User: The target is a cyclophilin-like domain-containing protein from Pseudomonadota, possibly just one domain of it, and the binder is a 73-residue minibinder.

Target: MPIGRLGPRVGALLLGLLVLGGCEAGQPAAPGKAAAAAPDAGAASSKPEESRMWMTVNERRFAITLADSAAARAFAALLPLTLDMSELNGNEKYVSLPQALPTNASRPGTIRNGDLMLYGSDTLVVFYLTFDSSYSYTRLGRVDNAAGLAQALGRDGVRVVFTQD

Starting binder: SEEERKREYEELLEKYEEFKKYSKNPKYSKYRKNFEYLIKRISDFIENSDYLEYPEELDSVLDRGRWLIRQAQ

The predicted pose of the binder on its target:
């Protein structure tokens, strides 16, 4: 029986693995003690909800989930923004931001309704239809529930307000 | 067809140069950012595509540029 290549479930030993992860947490030095008894000091991170981002269009609000990236954080740092966005292609609104953001462009292949993207280094794009695209973008985030987004944005230029709670 | 793609590419280049002229003209500075966006969409296609797939987005880019020129006049 050729051993080499198959390394069958010998890796099953690894599953002593069950063990691996747990051990660190078991190093009492740090982990478990604390918070349990104290007032959720660790939960002070409730602040994340205070940074909820909103896109408002003609009195309708759309919640946004930001990507976990330098670009998305830099975008959030510009808020609040009131932007007069232009129409292109019946599927996107775009506008130049007041400054360039960090980029990490890639081809998504399929753009989804509600995607927020950066084109180049300074153009915010809000997509409101799902379609295939050959262009590259840096992802900023997405509208959580894009129902009604296309209707709210309309077919022409539109004023959009981005805020963070 | 290949002939149709060649005509489309030539029209694309003509409009690209035309939009650049408008974007640099101070009389039309109101639309400068819009023209710059359209110009970048075209140049990025030229640089990153081998023309195997002409995105429908480029037709809209050209149509939008023509519309902006009419507004600017």
């Amino acid at each position: 029986m050729p051993i080499g290549r198959l390394g069958p479930r010998v890796g099953a030993l690894l599953l002593g693995l069950l063990v691996l992860g747990g051990c660190e947490a078991g190093q009492p030095a740090a982990p478990g003690k604390a918070a349990a008894a104290a007032p959720d000091a660790g939960a002070a991170s409730s602040k994340p909800e205070e940074s909820r981002m909103w896109m408002t269009v003609n009195e309708r609000r759309f919640a946004i989930t930001l990507a976990d990236s330098a670009a998305a954080r830099a975008f959030a740092a510009l808020l609040p923004l009131t932007l007069d966005m232009s129409e292109l292609n019946g599927n996107e609104k775009y506008v130049s931001l007041p400054q360039a953001l960090p980029t990490n462009a890639s081809r998504p292949g399929t753009i989804r309704n509600g995607d927020l993207m950066l084109y180049g280094s300074d153009t915010l794009v809000v997509f409101y239809l799902t379609f295939d695209s050959s262009y590259s973008y840096t992802r900023l985030g997405r509208v959580d529930n894009a129902a009604g987004l296309a209707q709210a944005l309309g077919r022409d230029g539109v004023r959009v307000v981005f805020t963070q709670d | 067809s290949e002939e149709e793609r060649k005509r489309e590419y030539e029209e694309l280049l003509e409009k690209y140069e035309e939009f650049k002229k408008y974007s640099k003209n101070p009389k039309y500075s109101k639309y400068r950012k819009n023209f710059e966006y359209l110009i970048k969409r075209i140049s990025d296609f030229i640089e990153n595509s081998d023309y195997l797939e002409y995105p429908e987005e480029l037709d809209s880019v050209l149509d939008r540029g023509r519309w902006l020129i009419r507004q600017a006049q």

Where do they meet?

Advisor: The binder's second and third helices lie against target strands bearing Leu88, Glu92, Tyr94 and Tyr119, and loops bearing Asn89 and Asp132 through Tyr135. All structures here are computed, and each effect reflects a model's assessment of the interface rather than a measurement. Every mutant is built from and compared with the reference, the best binder so far.

User: What happens with binder Leu38 to Met and Arg41 to Asp?

Advisor: Predicted affinity decreases sharply, and the model cannot place the binder reliably. Leu38 only grazes target Leu88, but Arg41, on the second helix, forms a salt bridge with target Glu92, lies against Tyr119 and Tyr135, and hydrogen-bonds to the Tyr135 backbone. Aspartate would put negative charge near Glu92, a plausible cause, though the two changes are not separated.

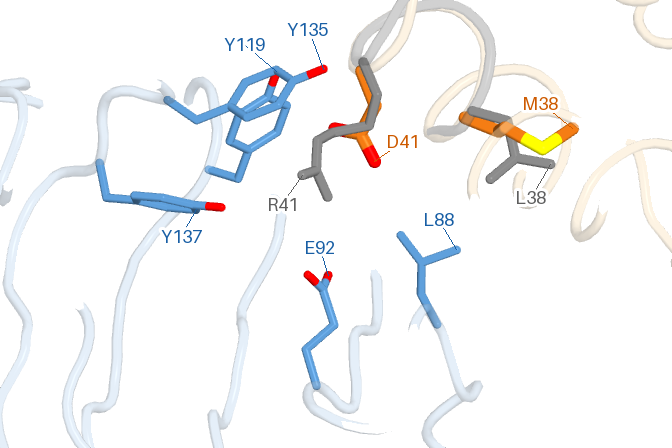
Binder Arg41 to Asp and Leu38 to Met near target Leu88, Glu92 and Tyr135, with old side chains gray, new ones orange and target residues blue. Throughout, dashed lines are the polar contacts of just the one model drawn; the text goes by what most predictions agree on, which may be fewer bonds.

User: And Asn34 to Phe with Tyr37 to Gly?

Advisor: This mutant ranks far lower, with no dependable binding mode. On the second helix, Asn34 hydrogen-bonds to target Ser86 and Tyr94, while Tyr37 hydrogen-bonds to Glu92 and rests against Tyr94, Tyr119 and Thr123. Phenylalanine cannot make asparagine's bonds, and glycine removes the ring and tends to weaken helices, so either could be responsible.

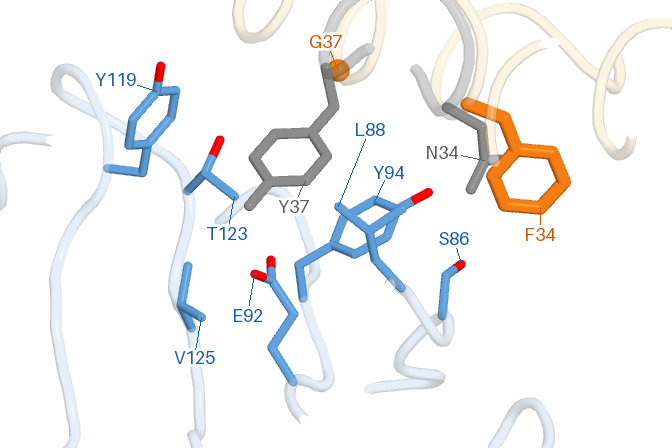
Asn34 to Phe and Tyr37 to Gly, with target Ser86, Glu92, Tyr94 and Tyr119.

User: What about Ser60 to Ala?

Advisor: It is predicted to be advantageous and becomes the reference. Ser60, on the third helix, touches and hydrogen-bonds to target Asn89. Alanine keeps the contact without the bond, and the binder repositions. The hydroxyl seems dispensable, and alanine's preference for helices may help.

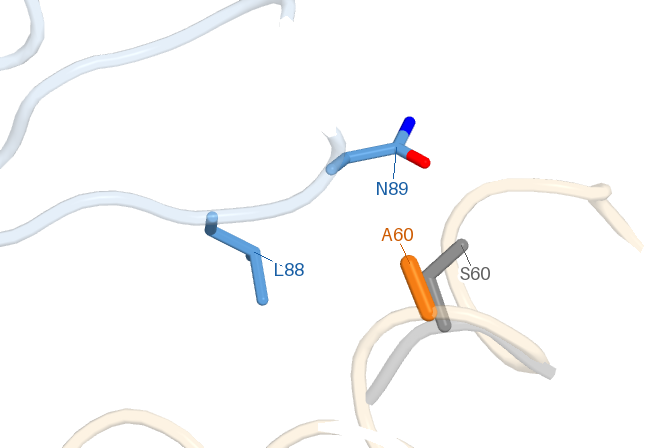
Ser60 to Ala beside target Leu88 and Asn89.

User: How does Arg5 to His fare?

Advisor: It ranks far lower, and the binder's placement becomes uncertain. Arg5, on the first helix, has no persistent contact with the target, so contacts do not explain this.

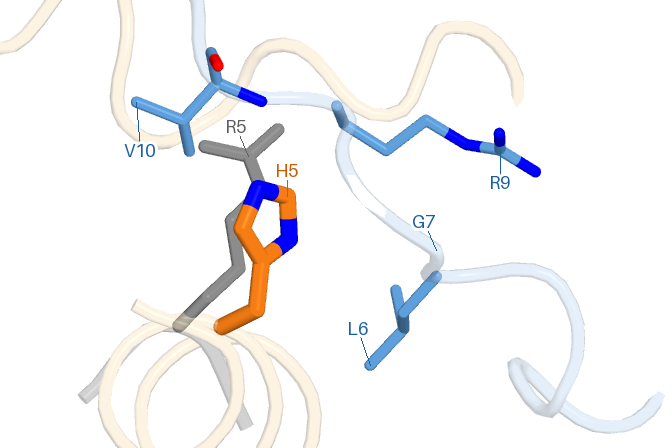
Arg5 to His, with target Leu6, Gly7, Arg9 and Val10.

User: And Asp50 to Glu?

Advisor: The change is predicted to be tolerated, ranking about level, so the reference stays. Neither acid at this loop position engages the target consistently. The binder moves, and its Pro55 loses contact with target Tyr135 at no evident cost.

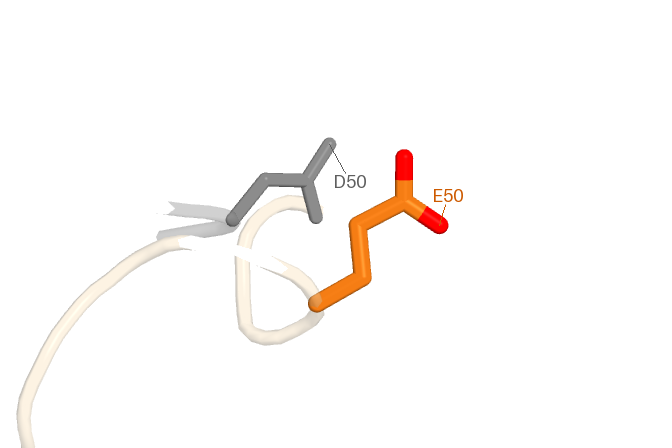
Asp50 to Glu, with no target residue near enough to draw.

User: What about Leu38 to Ala with Glu57 to Leu?

Advisor: Predicted affinity decreases greatly, and no trustworthy complex emerges. Glu57, on the third helix, hydrogen-bonds to target Ser133 and sits against it and Tyr135. Leucine cannot supply that bond. Shrinking Leu38, despite its marginal contact with target Leu88, might also loosen the binder's fold.

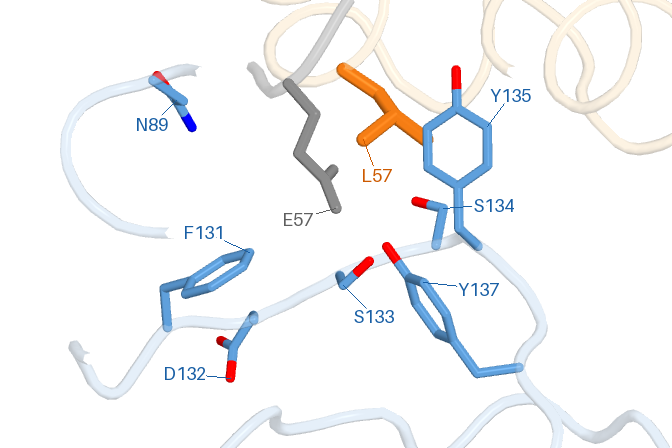
Glu57 to Leu near target Ser133, Ser134 and Tyr135.

User: And Ser49 to Pro with Ala72 to Pro?

Advisor: The mutant ranks higher, and both prolines join Ala60 in the reference. Neither loop position holds a contact with the target before or after. The binder settles differently, and its Pro55 leaves target Tyr135. Proline restricts the backbone and might steady a loop, but the contacts offer no explanation.

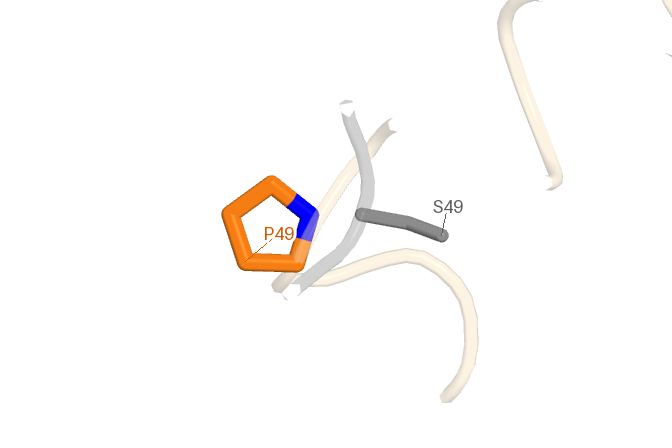
Ser49 to Pro, with no target residue within drawing range.

User: What do Asp59 to Glu and Asp63 to Asn do?

Advisor: Predicted affinity is essentially unchanged, and neither is kept. Both aspartates sit on the third helix without lasting target contacts. The binder adjusts and the longer Glu59 reaches target Leu6, to no apparent benefit, while Asn63 stays unengaged.

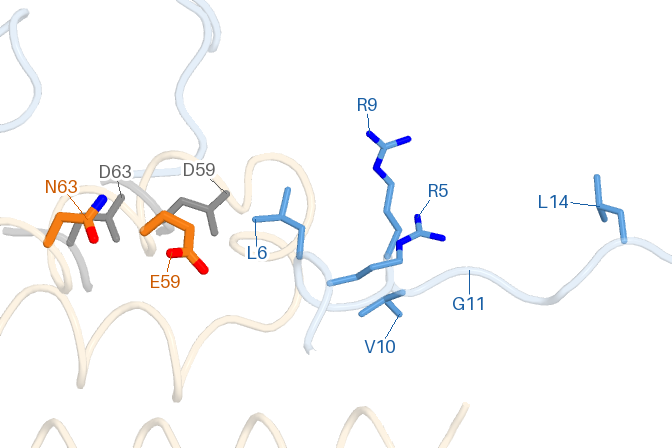
Asp59 to Glu and Asp63 to Asn, with target Arg5, Leu6 and Arg9.

User: How about Tyr37 to Trp with Arg66 to Phe?

Advisor: The pair is predicted to be severely damaging, leaving no reliable docking arrangement. Tryptophan is bulkier and lacks tyrosine's hydroxyl, so it may fit poorly among target Glu92, Tyr94, Tyr119 and Thr123. Arg66, on the third helix, has no regular target partner, but its replacement could still contribute.

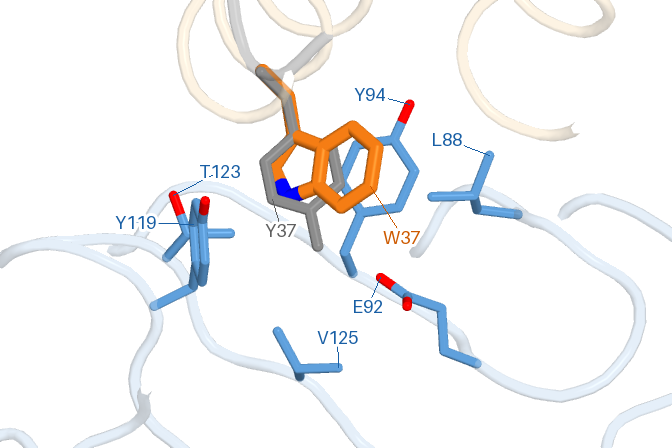
Tyr37 to Trp among target Glu92, Tyr94, Tyr119 and Thr123.

User: And Arg41 to Met with Tyr54 to Asp?

Advisor: This ranks far lower. Methionine still lies against target Tyr119 and Tyr135, but loses the Glu92 salt bridge and the backbone hydrogen bond. Loop residue Tyr54 covers target Asp132, Ser133 and Ser134, whereas aspartate makes no stable contact and may be repelled by Asp132. As the binder shifts, its Tyr37 gains contact with target Leu88, but its Glu57 loses hydrogen bonds to Ser133 and the Ser134 backbone.

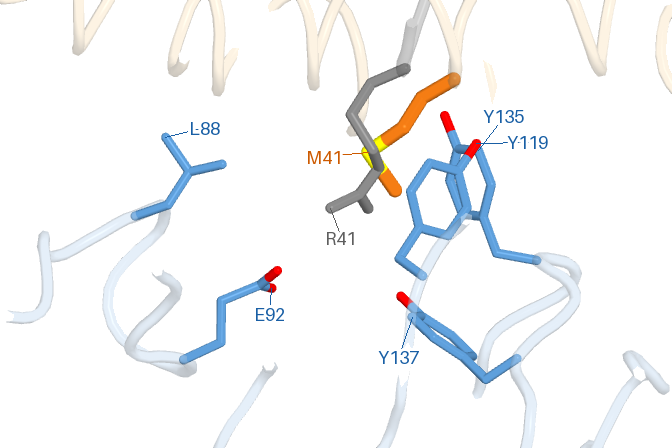
Arg41 to Met near target Glu92, Tyr119 and Tyr135.

User: What about Asp59 to Asn with Ala60 to Glu?

Advisor: Predicted affinity decreases steeply. Position 59 remains unengaged, and Glu60 touches target Asn89 as alanine does. The binder moves, bringing its Tyr37 against target Leu88 but breaking its Arg64 hydrogen bond to the Glu87 backbone. A large, charged residue may be awkward at position 60, although Asn59 cannot be excluded.

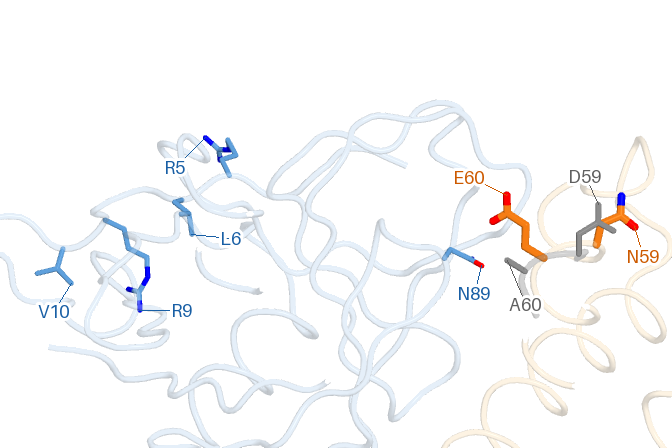
Ala60 to Glu and Asp59 to Asn, with target Asn89, Leu6 and Arg9.

User: And Arg41 to Gln with Tyr54 to Asp?

Advisor: The mutant ranks much lower, without a credible bound position. Glutamine can hydrogen-bond but has no charge to pair with target Glu92, and the ring covering Asp132 through Ser134 is gone too. Their separate costs are unknown.

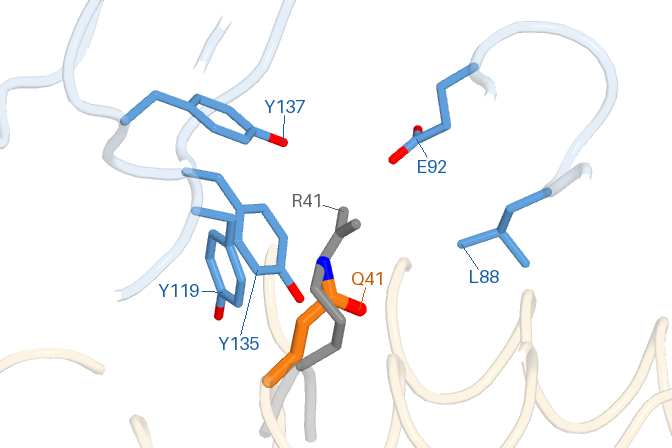
Arg41 to Gln near target Glu92, Tyr119 and Tyr135.

User: What does Arg41 to Tyr do alone?

Advisor: It is predicted to be highly damaging, and the model finds no convincing placement. This isolates position 41. A ring could suit target Tyr119 and Tyr135, but cannot form the Glu92 salt bridge. With the aspartate, methionine and glutamine mutants, this suggests that arginine's reach and positive charge matter.

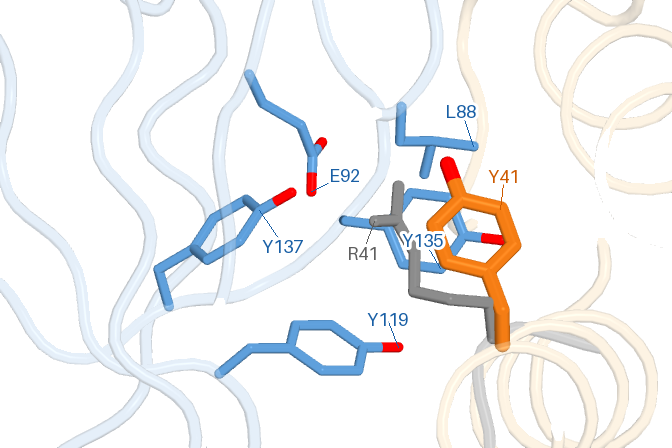
Arg41 to Tyr with target Glu92, Tyr119, Tyr135 and Tyr137.

User: And Leu38 to Lys with Leu62 to Gln?

Advisor: Predicted affinity decreases markedly, and the complex is no longer well defined. Leu38 just brushes target Leu88, and Leu62, on the third helix, has no sustained target contact. Replacing two hydrophobic residues with polar ones may instead disturb how the binder's helices fit together.

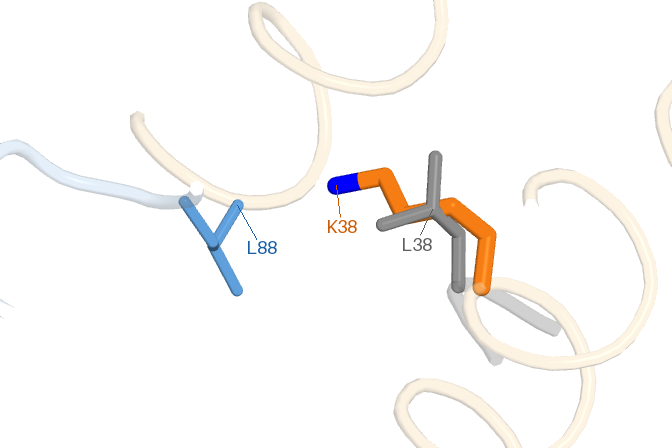
Leu38 to Lys beside target Leu88.

User: How does Glu53 to Thr fare?

Advisor: It ranks lower. Loop residue Glu53 forms a salt bridge with target Arg107, while the short, neutral threonine keeps no contact. The binder shifts, and its Lys40 gains a salt bridge to target Asp122 and hydrogen bonds with Tyr119 and Thr123, which apparently do not compensate.

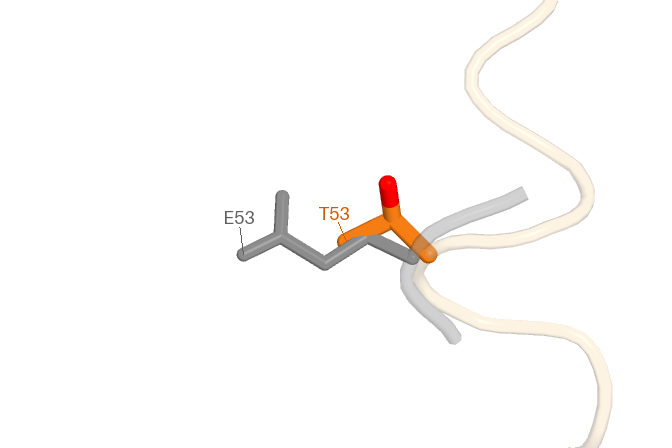
Glu53 to Thr, with no target residue close enough to show.

User: What about Glu11 to Tyr with Leu58 to Phe?

Advisor: Predicted affinity increases, and both changes enter the reference. These positions, on the first and third helices, have no consistent target contact before or after. The binder reseats, however, so its Arg41 meets target Tyr137 and its Tyr54 hydrogen-bonds to Arg107. Either new ring might act indirectly, through the binder's own packing.

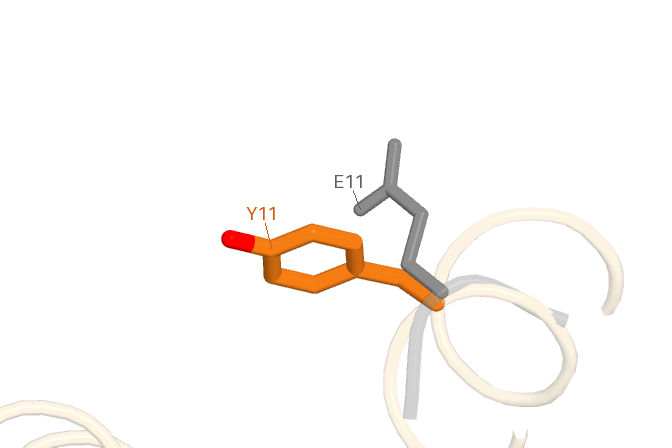
Glu11 to Tyr, with no target residue nearby to draw.

User: Which design ranks highest overall?

Advisor: That one, carrying Tyr11, Pro49, Phe58, Ala60 and Pro72. It ranks far higher than the start and has a confidently predicted interface.

Final binder: SEEERKREYEYLLEKYEEFKKYSKNPKYSKYRKNFEYLIKRISDFIENPDYLEYPEEFDAVLDRGRWLIRQPQ

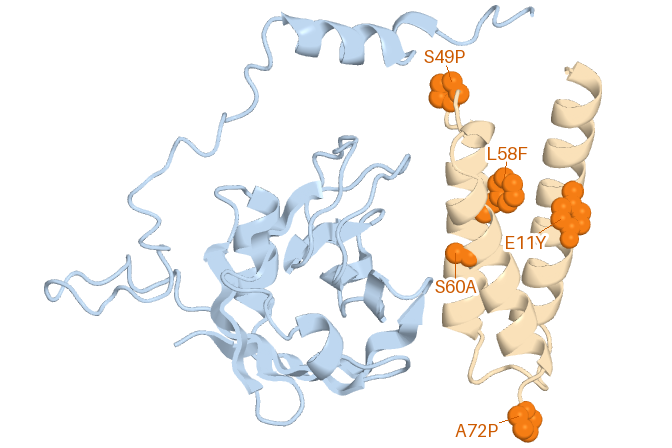
The final complex, with the target pale blue, the binder pale orange and changed side chains as orange spheres.

User: What does this target want from a binder?

Advisor: The predictions favor arginine at binder position 41, pairing with target Glu92 amid Tyr119, Tyr135 and Tyr137. They also support Asn34 for hydrogen bonds to Ser86 and Tyr94, Tyr37 for its ring and bond to Glu92, and Tyr54 and Glu57 against the Ser133 loop, though these four are changed only in pairs.

Small alanine is favored at position 60, beside target Asn89. Acidic residues appear to suit target Arg107, which pairs with binder Glu53 earlier and Asp50 in the final model. Binder Lys40, Asp44 and Phe45 add contacts with target Tyr119 or Tyr135, and Arg64 reaches Glu87, Leu88 and Asp156, but these positions are untested.

The predictions argue against replacing Arg41 or Glu53 and, less directly, against bulk or charge at position 60 and polar residues in place of Leu38 and Leu62. Positions away from the interface also need care: the proline pair and aromatic pair are favored, while histidine at position 5 is strongly disfavored.